The target was a DUF2808 domain-containing protein from Pleurocapsales.

Target sequence: MKKLLIYTSVLSLILAGIPTKILAKDSHGIEGTSHIIGAGAFPFKRLRASHPNHYLRIHVQGQAISSLTIELPEAMTIKDGVKVTDETGTELKPKVTLDPEKVTLAFAQPIAPDTTLSIKLKDVHRERFIIRTLMYRINVLKVGMEREVSLGVARIHTD

Starting nanobody (VHH), numbered sequentially along the chain: QVQLVESGGGLVQAGGSLRLSCAVSGRTFFNLAIGWFRQAPGKEREFVAGIEVIFGNTYVADSAKGRFTISRDNAKNSVYLQMDSLKPEDTALYYCAATTVTTFDYQELFSNMDYWGQGTQVTVSS

Structure prediction before any mutation:
Amino acid sequence: MKKLLIYTSVLSLILAGIPTKILAKDSHGIEGTSHIIGAGAFPFKRLRASHPNHYLRIHVQGQAISSLTIELPEAMTIKDGVKVTDETGTELKPKVTLDPEKVTLAFAQPIAPDTTLSIKLKDVHRERFIIRTLMYRINVLKVGMEREVSLGVARIHTD
Amino acid sequence: QVQLVESGGGLVQAGGSLRLSCAVSGRTFFNLAIGWFRQAPGKEREFVAGIEVIFGNTYVADSAKGRFTISRDNAKNSVYLQMDSLKPEDTALYYCAATTVTTFDYQELFSNMDYWGQGTQVTVSS
Repeated sequence: MKKLLIYTSVLSLILAGIPTKILAKDSHGIEGTSHIIGAGAFPFKRLRASHPNHYLRIHVQGQAISSLTIELPEAMTIKDGVKVTDETGTELKPKVTLDPEKVTLAFAQPIAPDTTLSIKLKDVHRERFIIRTLMYRINVLKVGMEREVSLGVARIHTD
Repeated sequence: QVQLVESGGGLVQAGGSLRLSCAVSGRTFFNLAIGWFRQAPGKEREFVAGIEVIFGNTYVADSAKGRFTISRDNAKNSVYLQMDSLKPEDTALYYCAATTVTTFDYQELFSNMDYWGQGTQVTVSS
């Protein structure tokens, strides 16, 4: 069934500006498609020699996924592994494969639609600080498919 | 829909301690950032401390650093503000508020909260 993708607090039901917070675009069928919902680094500003964690949040919709791949920016290293948690607070423990160019999360039990995944890349080290926006391409493998599909790019601004 | 219920306010002597609680509704708890704000009579509401629930990252206003600690109890879908070394100027109506985590820039995140509790009064006597 079609789902409305617009996530918006309903605290402001101003008629003239009431977005259909429940529905995104109807012609695209956007509801029911997995997508990136958030990203960032912490600690962020005001820190010098810190090696922050980088965070990605993905909403799984439509088909379940069996794996998720994160294509890494050039010249960075994740030193302390990856933690994945769902919206119930349960830590998921996928098989994590760390390569210089990508991280692959393989889920023994497929991730069902309407699940929010929060991914923590721990202790990120970068060799090029002049680049202020890091881009992570996120791909998923849907159950029953042989090829990954891209969810797009998560952008993390650094200082 | 998110509902927030504060408790734990009261009257306390300067130098004392109180723990405020914010009980959060339902299965959305782990999508949220929860912040404590306060408003004294005649003053604007100000941020005190906040926590992003999924990973437990916290952000504390300068006025509260070293005296207030924010924490969570995931089993009870609750967030706590432990207030130590209380001063008369901490007297205010304290609110918990919530928003969905879309960024990890916490100054931005806690500047725009979607849901608010009714508040609990904290009064610090000299």

All structures and binding outcomes described here were computed, and none was measured in an assay.

In our computational screen, F104H was predicted to weaken binding. In the starting design, which served as the baseline, CDR3 residue Phe104 lay against target Gly40, Tyr55 and Arg57. Histidine only grazed target Ala39 and Arg57, and the nanobody moved, suggesting that the smaller, more polar ring covered this surface poorly.

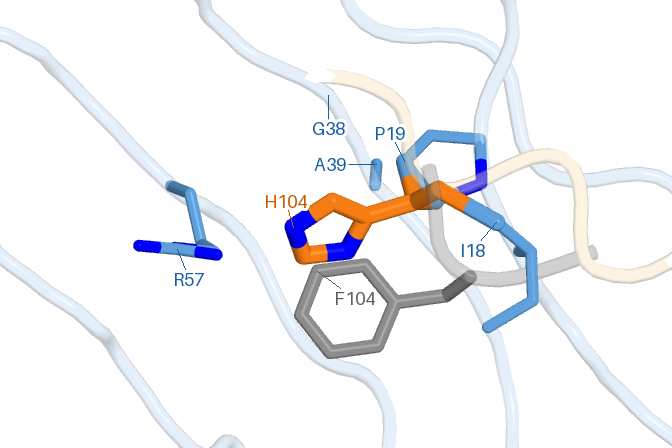
F104H near target Gly38, Ala39 and Arg57 (blue), with the old side chain in gray, the new in orange and the old binder superposed on the new pose. In every panel, a dashed line is a polar contact in that particular model; some don't hold up in repeat predictions, and the text doesn't count them.

The predicted consequence of F30P was weakened binding. Phe30 in CDR1 rested on the target loop of Glu87, Thr88 and Gly89, whereas proline reached only Thr88, and binder Ile54 lost contact with target Thr85 and Ser118. Proline's short reach or its constrained backbone may have been responsible, and Phe30 was retained.

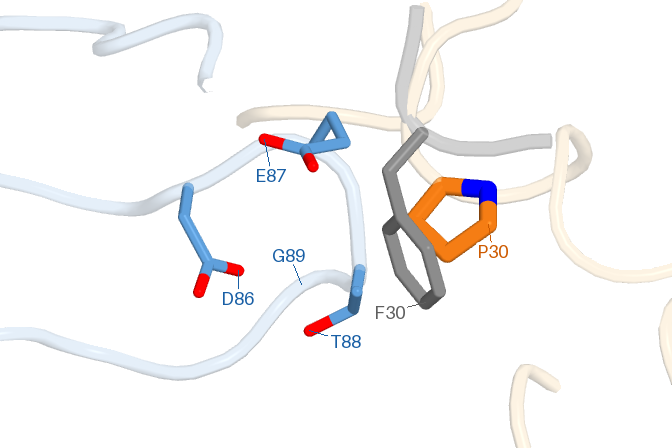
F30P beside target Asp86, Glu87, Thr88 and Gly89.

For F55M, the modelled affinity was greatly lowered relative to the baseline. Phe55 in CDR2 sat against target Tyr55, Ser118 and Lys120, but the mutant could not be placed reliably on the target. A flexible hydrophobic chain was apparently no substitute for a flat ring on these strands.

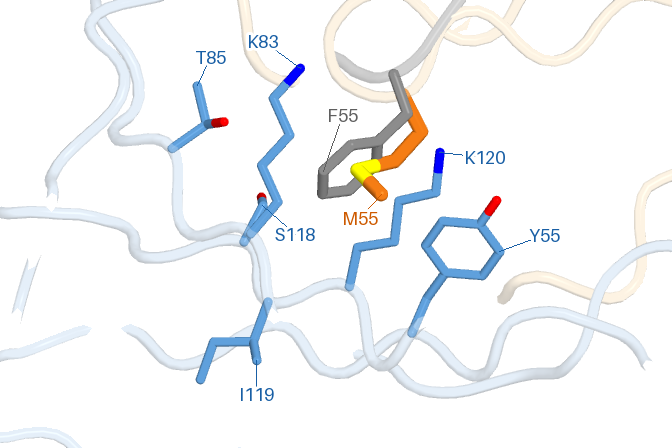
F55M superposed on the earlier design's pose, near target Tyr55, Ser118 and Lys120.

Binding after F55D was expected to be sharply reduced. No dependable complex emerged once the ring facing target Tyr55, Ser118 and Lys120 was removed. Although aspartate can pair with lysine, it offers little nonpolar surface and is costly to bury, which probably mattered more here.

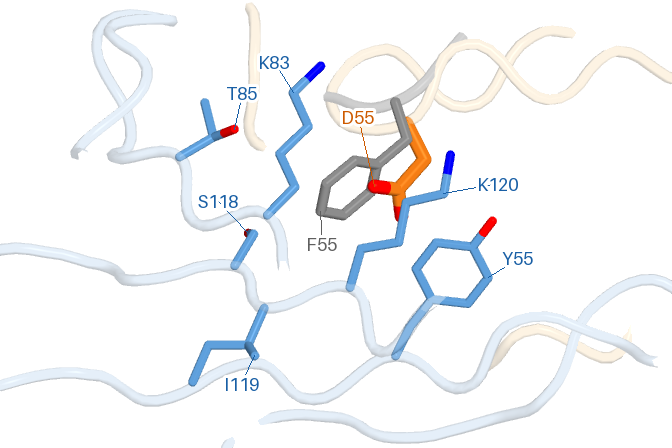
F55D overlaid on the earlier design's pose, with target Tyr55, Lys83, Ser118 and Lys120.

The Y106K mutant brought no appreciable gain or loss in predicted binding and was not adopted. Tyr106 in CDR3 touched target Phe42, while lysine found no lasting partner. The nanobody repositioned so that its Tyr59 met Phe42 and its Thr102 formed a backbone-to-backbone hydrogen bond with target Ala39, possibly offsetting the loss.

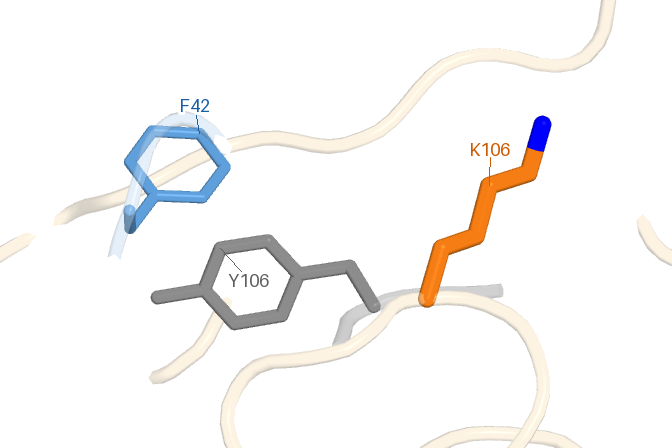
Y106K beside target Phe42.

The screen predicted that F55L would weaken binding severely. The packing of binder Phe55 against target Tyr55, Ser118 and Lys120 gave way to a complex with no well-defined arrangement. As with methionine, hydrophobicity alone seemed insufficient, pointing to a need for the ring's size and shape.

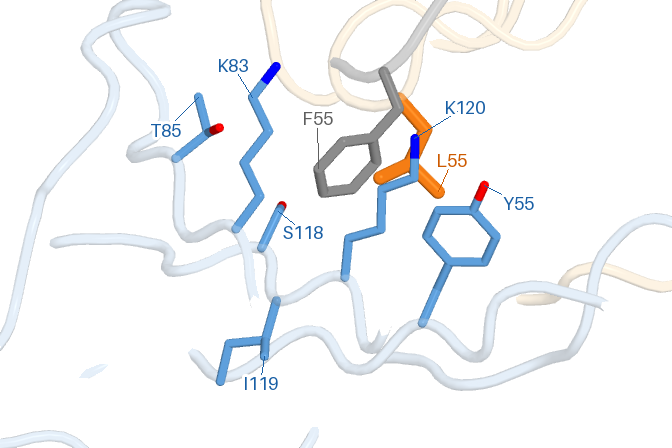
F55L placed on the earlier design's pose, among target Tyr55, Ser118, Ile119 and Lys120.

The computed consequence of Y115L was essentially preserved binding, and the baseline stood. Neither tyrosine nor leucine at this CDR3 position made persistent contact with the target. The nanobody shifted, but the side chain's distance from the interface probably explained the tolerance.

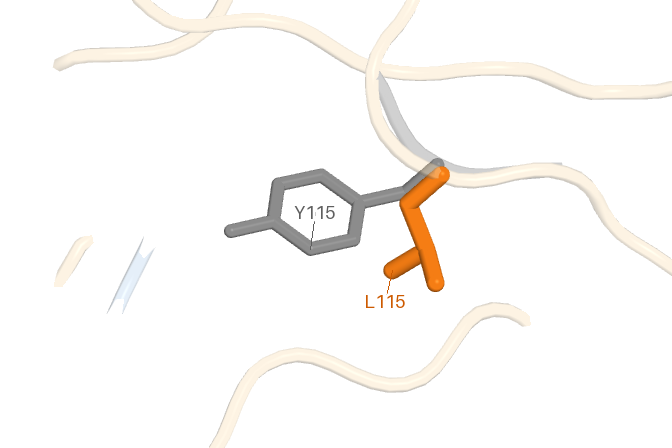
Y115L with the old binder superposed on the new pose and no target residue near enough to be drawn.

With Y106M, predicted affinity was raised, and this mutant became the baseline. Methionine lay against target Phe42 as tyrosine had, while the nanobody resettled and its Ile54 left target Thr85 and Ser118. The flexible, nonpolar chain may have fitted the Phe42 ring more comfortably, although the contacts alone did not explain the gain.

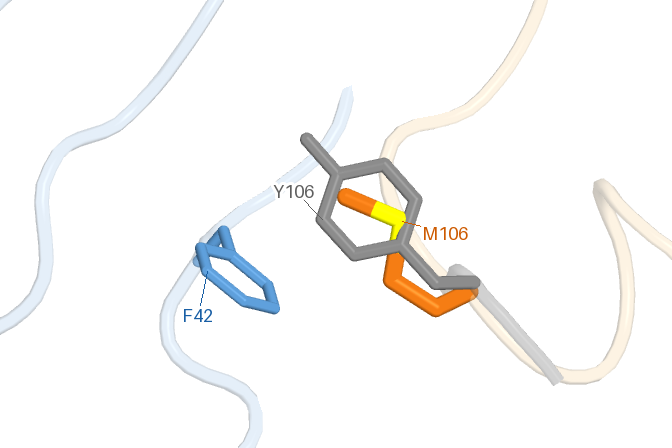
Y106M next to target Phe42.

Modelled binding after F55Y was much reduced from the Y106M baseline. The new tyrosine still touched target Tyr55, Ser118 and Lys120 and added hydrogen bonds to the backbone of Ser118 and Ile119, but it lost the contact that phenylalanine had with Lys83. The nanobody moved, its Ile54 trading target Arg57 for Thr85. Accommodating the hydroxyl may have displaced CDR2 at a cost that the hydrogen bonds did not repay.

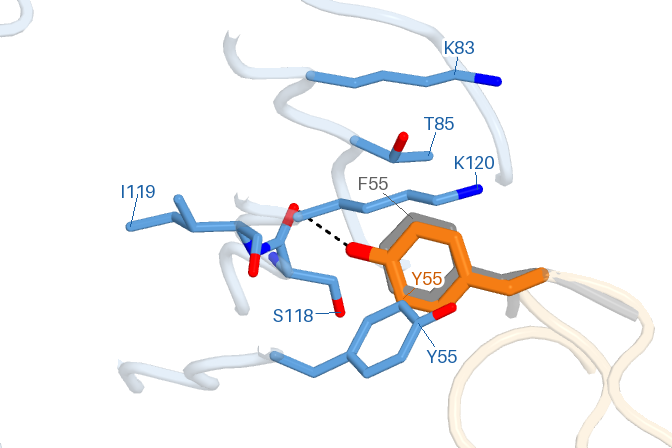
F55Y near target Tyr55, Lys83, Ser118, Ile119 and Lys120, with the old binder overlaid on the new pose.

The F104L mutant was dropped, as it was predicted to bind far worse. Leucine kept contact with target Gly40 and Tyr55 but not Arg57. In the rearranged complex, binder Tyr59 replaced Met106 on target Phe42, binder Asp105 reached target Phe44, and binder Ile54 moved from target Arg57 to Thr85. Together with F104H, this suggested a need for a broad aromatic face, which can lie favorably against arginine.

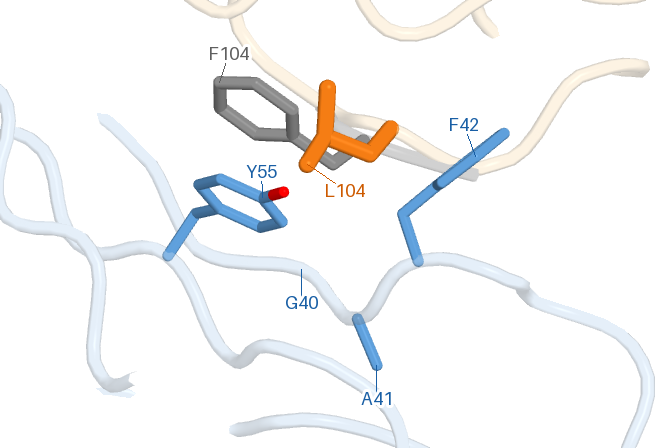
F104L near target Gly40, Ala41, Phe42 and Tyr55, with the old binder superposed on the new pose.

In the calculations, V101G weakened binding, so valine was kept. The backbone hydrogen bond from this CDR3 position to target Arg57 survived. However, the nanobody shifted and its Asn31 and Ile54 both lost Arg57, with Ile54 settling on target Thr85 and Ser118. Valine may have steadied a loop arrangement that the more flexible glycine could not hold.

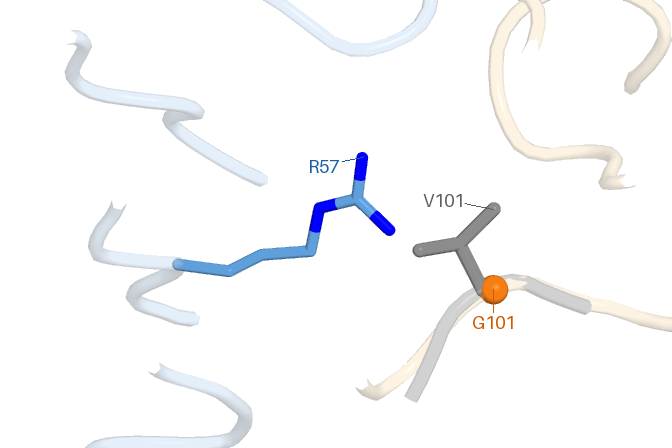
V101G beside target Arg57, with the old binder laid over the new pose.

The expected consequence of N31R was greatly weakened binding. Asn31 in CDR1 had formed a hydrogen bond with target Arg57, and the mutant yielded no trustworthy binding geometry. A long, positively charged side chain beside that arginine probably introduced both repulsion and crowding.

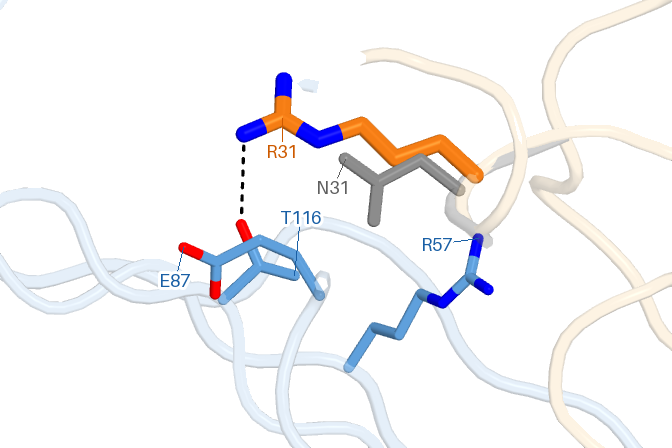
N31R with target Arg57, Glu87 and Thr116.

For N31F, computed affinity fell far below that of the baseline. Phenylalanine leaned on target Glu87 and Thr116 but gave up the hydrogen bond to Arg57, and as the nanobody moved, its Ile54 and Phe104 also lost that arginine. The added nonpolar contact apparently could not replace the interactions gathered around target Arg57.

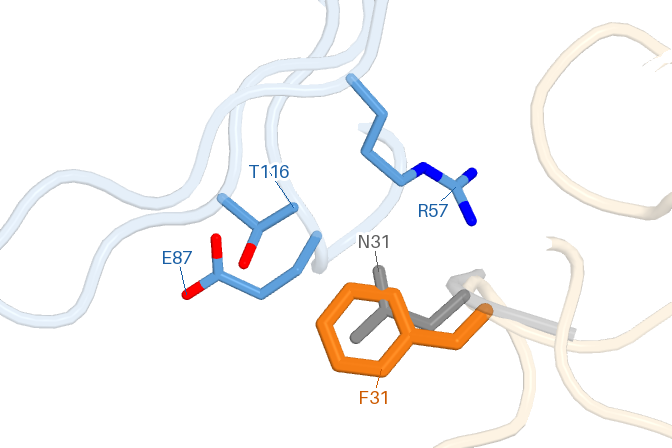
N31F near target Arg57, Glu87 and Thr116.

Binding after N31D was predicted to improve, and the mutation joined Y106M in the baseline. The hydrogen bond to target Arg57 became a salt bridge, with no other change in contacts. Aspartate is nearly the same shape as asparagine, so it plausibly added charge attraction without disturbing its neighbors.

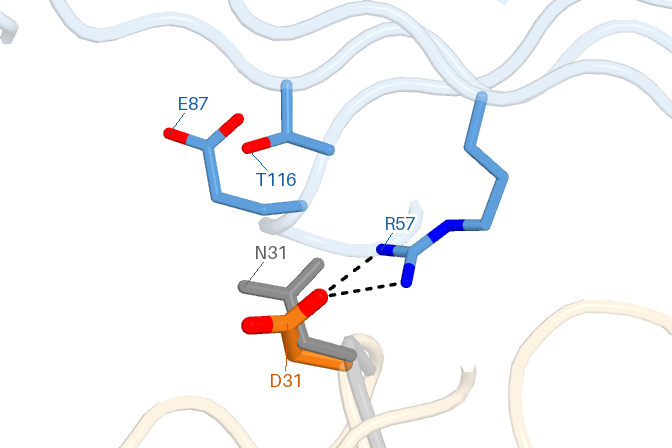
N31D alongside target Arg57, Glu87 and Thr116.

The V101E mutant was discarded, with far worse predicted binding. In the baseline, binder Val101 lay against target Arg57 and hydrogen-bonded to it through the backbone, whereas the mutant had no reliable placement. Proximity to arginine was thus not enough to favor an acid. Glutamate may have been too long or too polar here, particularly with binder Asp31 already pairing with that charge.

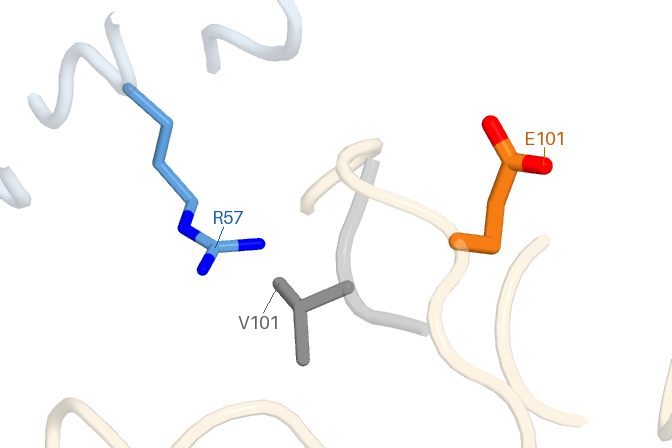
V101E superposed on the earlier design's pose, beside target Arg57.

Our screen predicted that F104W would strengthen binding, and the baseline became N31D/F104W/Y106M. Tryptophan preserved the contacts with target Gly40, Tyr55 and Arg57 and extended to Ala39 and Phe42, while binder Thr102 gained a main-chain hydrogen bond to the backbone of Ala39. The larger ring system probably covered more of the strand surface left open by the target's small alanine and glycine, consistent with the losses for histidine and leucine.

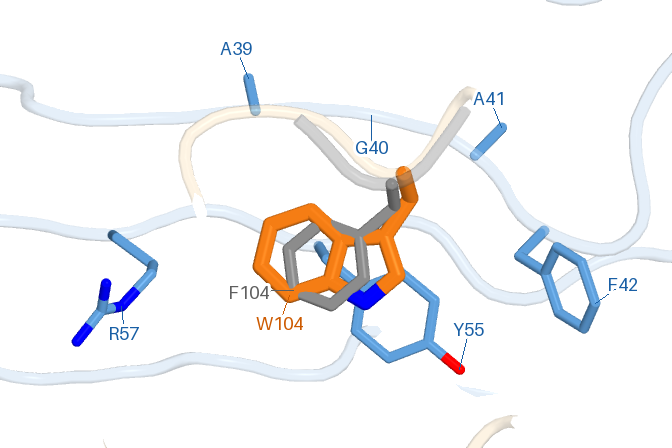
F104W among target Ala39, Gly40, Phe42, Tyr55 and Arg57.

The modelled consequence of D31Q was roughly preserved binding, and Asp31 stayed in the baseline. Glutamine replaced the salt bridge with a backbone hydrogen bond to target Arg57 and also touched Glu87. Binder Phe30 gained its own backbone hydrogen bond to Arg57, binder Ile54 moved from that arginine to target Thr85 and Ser118, and binder Trp104 lost target Phe42 and Arg57. These exchanges may have balanced out, implying that the negative charge was not indispensable.

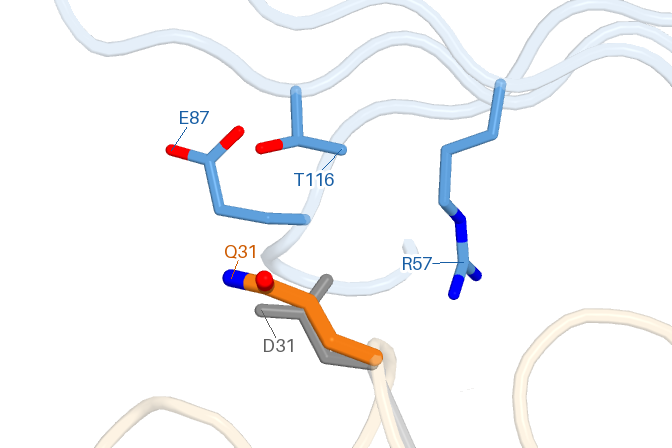
D31Q with target Arg57, Glu87 and Thr116.

With N57R, predicted affinity was steeply lowered relative to the baseline. Binder Asn57 in CDR2 had rested on target Phe42 and hydrogen-bonded to target Tyr55, but no convincing complex was obtained with arginine. Its length or charge probably did not suit a site occupied by a compact, neutral amide.

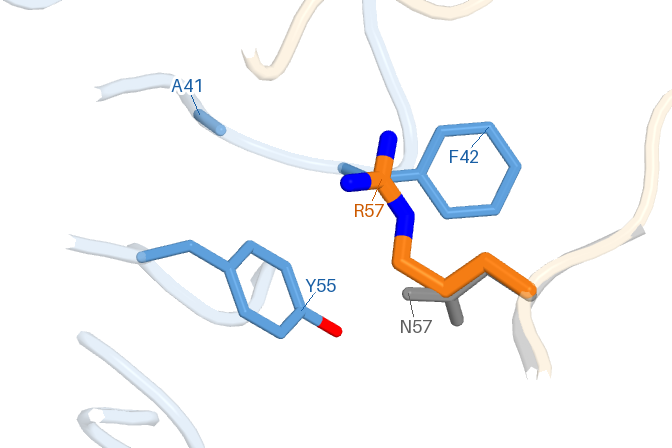
N57R overlaid on the earlier design's pose, near target Ala41, Phe42 and Tyr55.

The best design overall was N31D/F104W/Y106M, which had a confidently modelled interface and was predicted to bind far better than the starting nanobody.

Final sequence: QVQLVESGGGLVQAGGSLRLSCAVSGRTFFDLAIGWFRQAPGKEREFVAGIEVIFGNTYVADSAKGRFTISRDNAKNSVYLQMDSLKPEDTALYYCAATTVTTWDMQELFSNMDYWGQGTQVTVSS

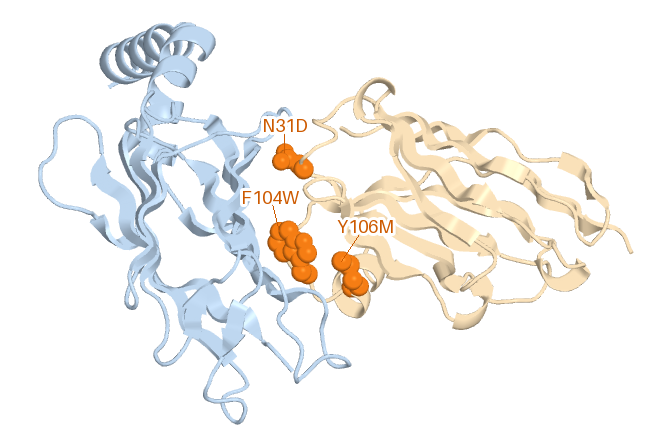
The final complex, with the target in pale blue, the binder in pale orange and the N31D/F104W/Y106M side chains as orange spheres.

Taken together, the predictions favored a binder that surrounded target Arg57 and covered the neighboring strands with aromatic rings. Binder position 104 did best with a large aromatic, tryptophan, spanning target Ala39, Gly40, Phe42, Tyr55 and Arg57. Binder position 55 favored phenylalanine over every replacement tried, even tyrosine. Position 31 suited a polar partner for target Arg57, with aspartate ahead of asparagine and glutamine about level with aspartate, while position 106 did best with methionine against target Phe42. The models also favored keeping binder Phe30, Asn57 and Val101. They disfavored smaller side chains at binder position 104, arginine at 31 or 57, phenylalanine at 31, proline at 30, and glycine or glutamate at 101.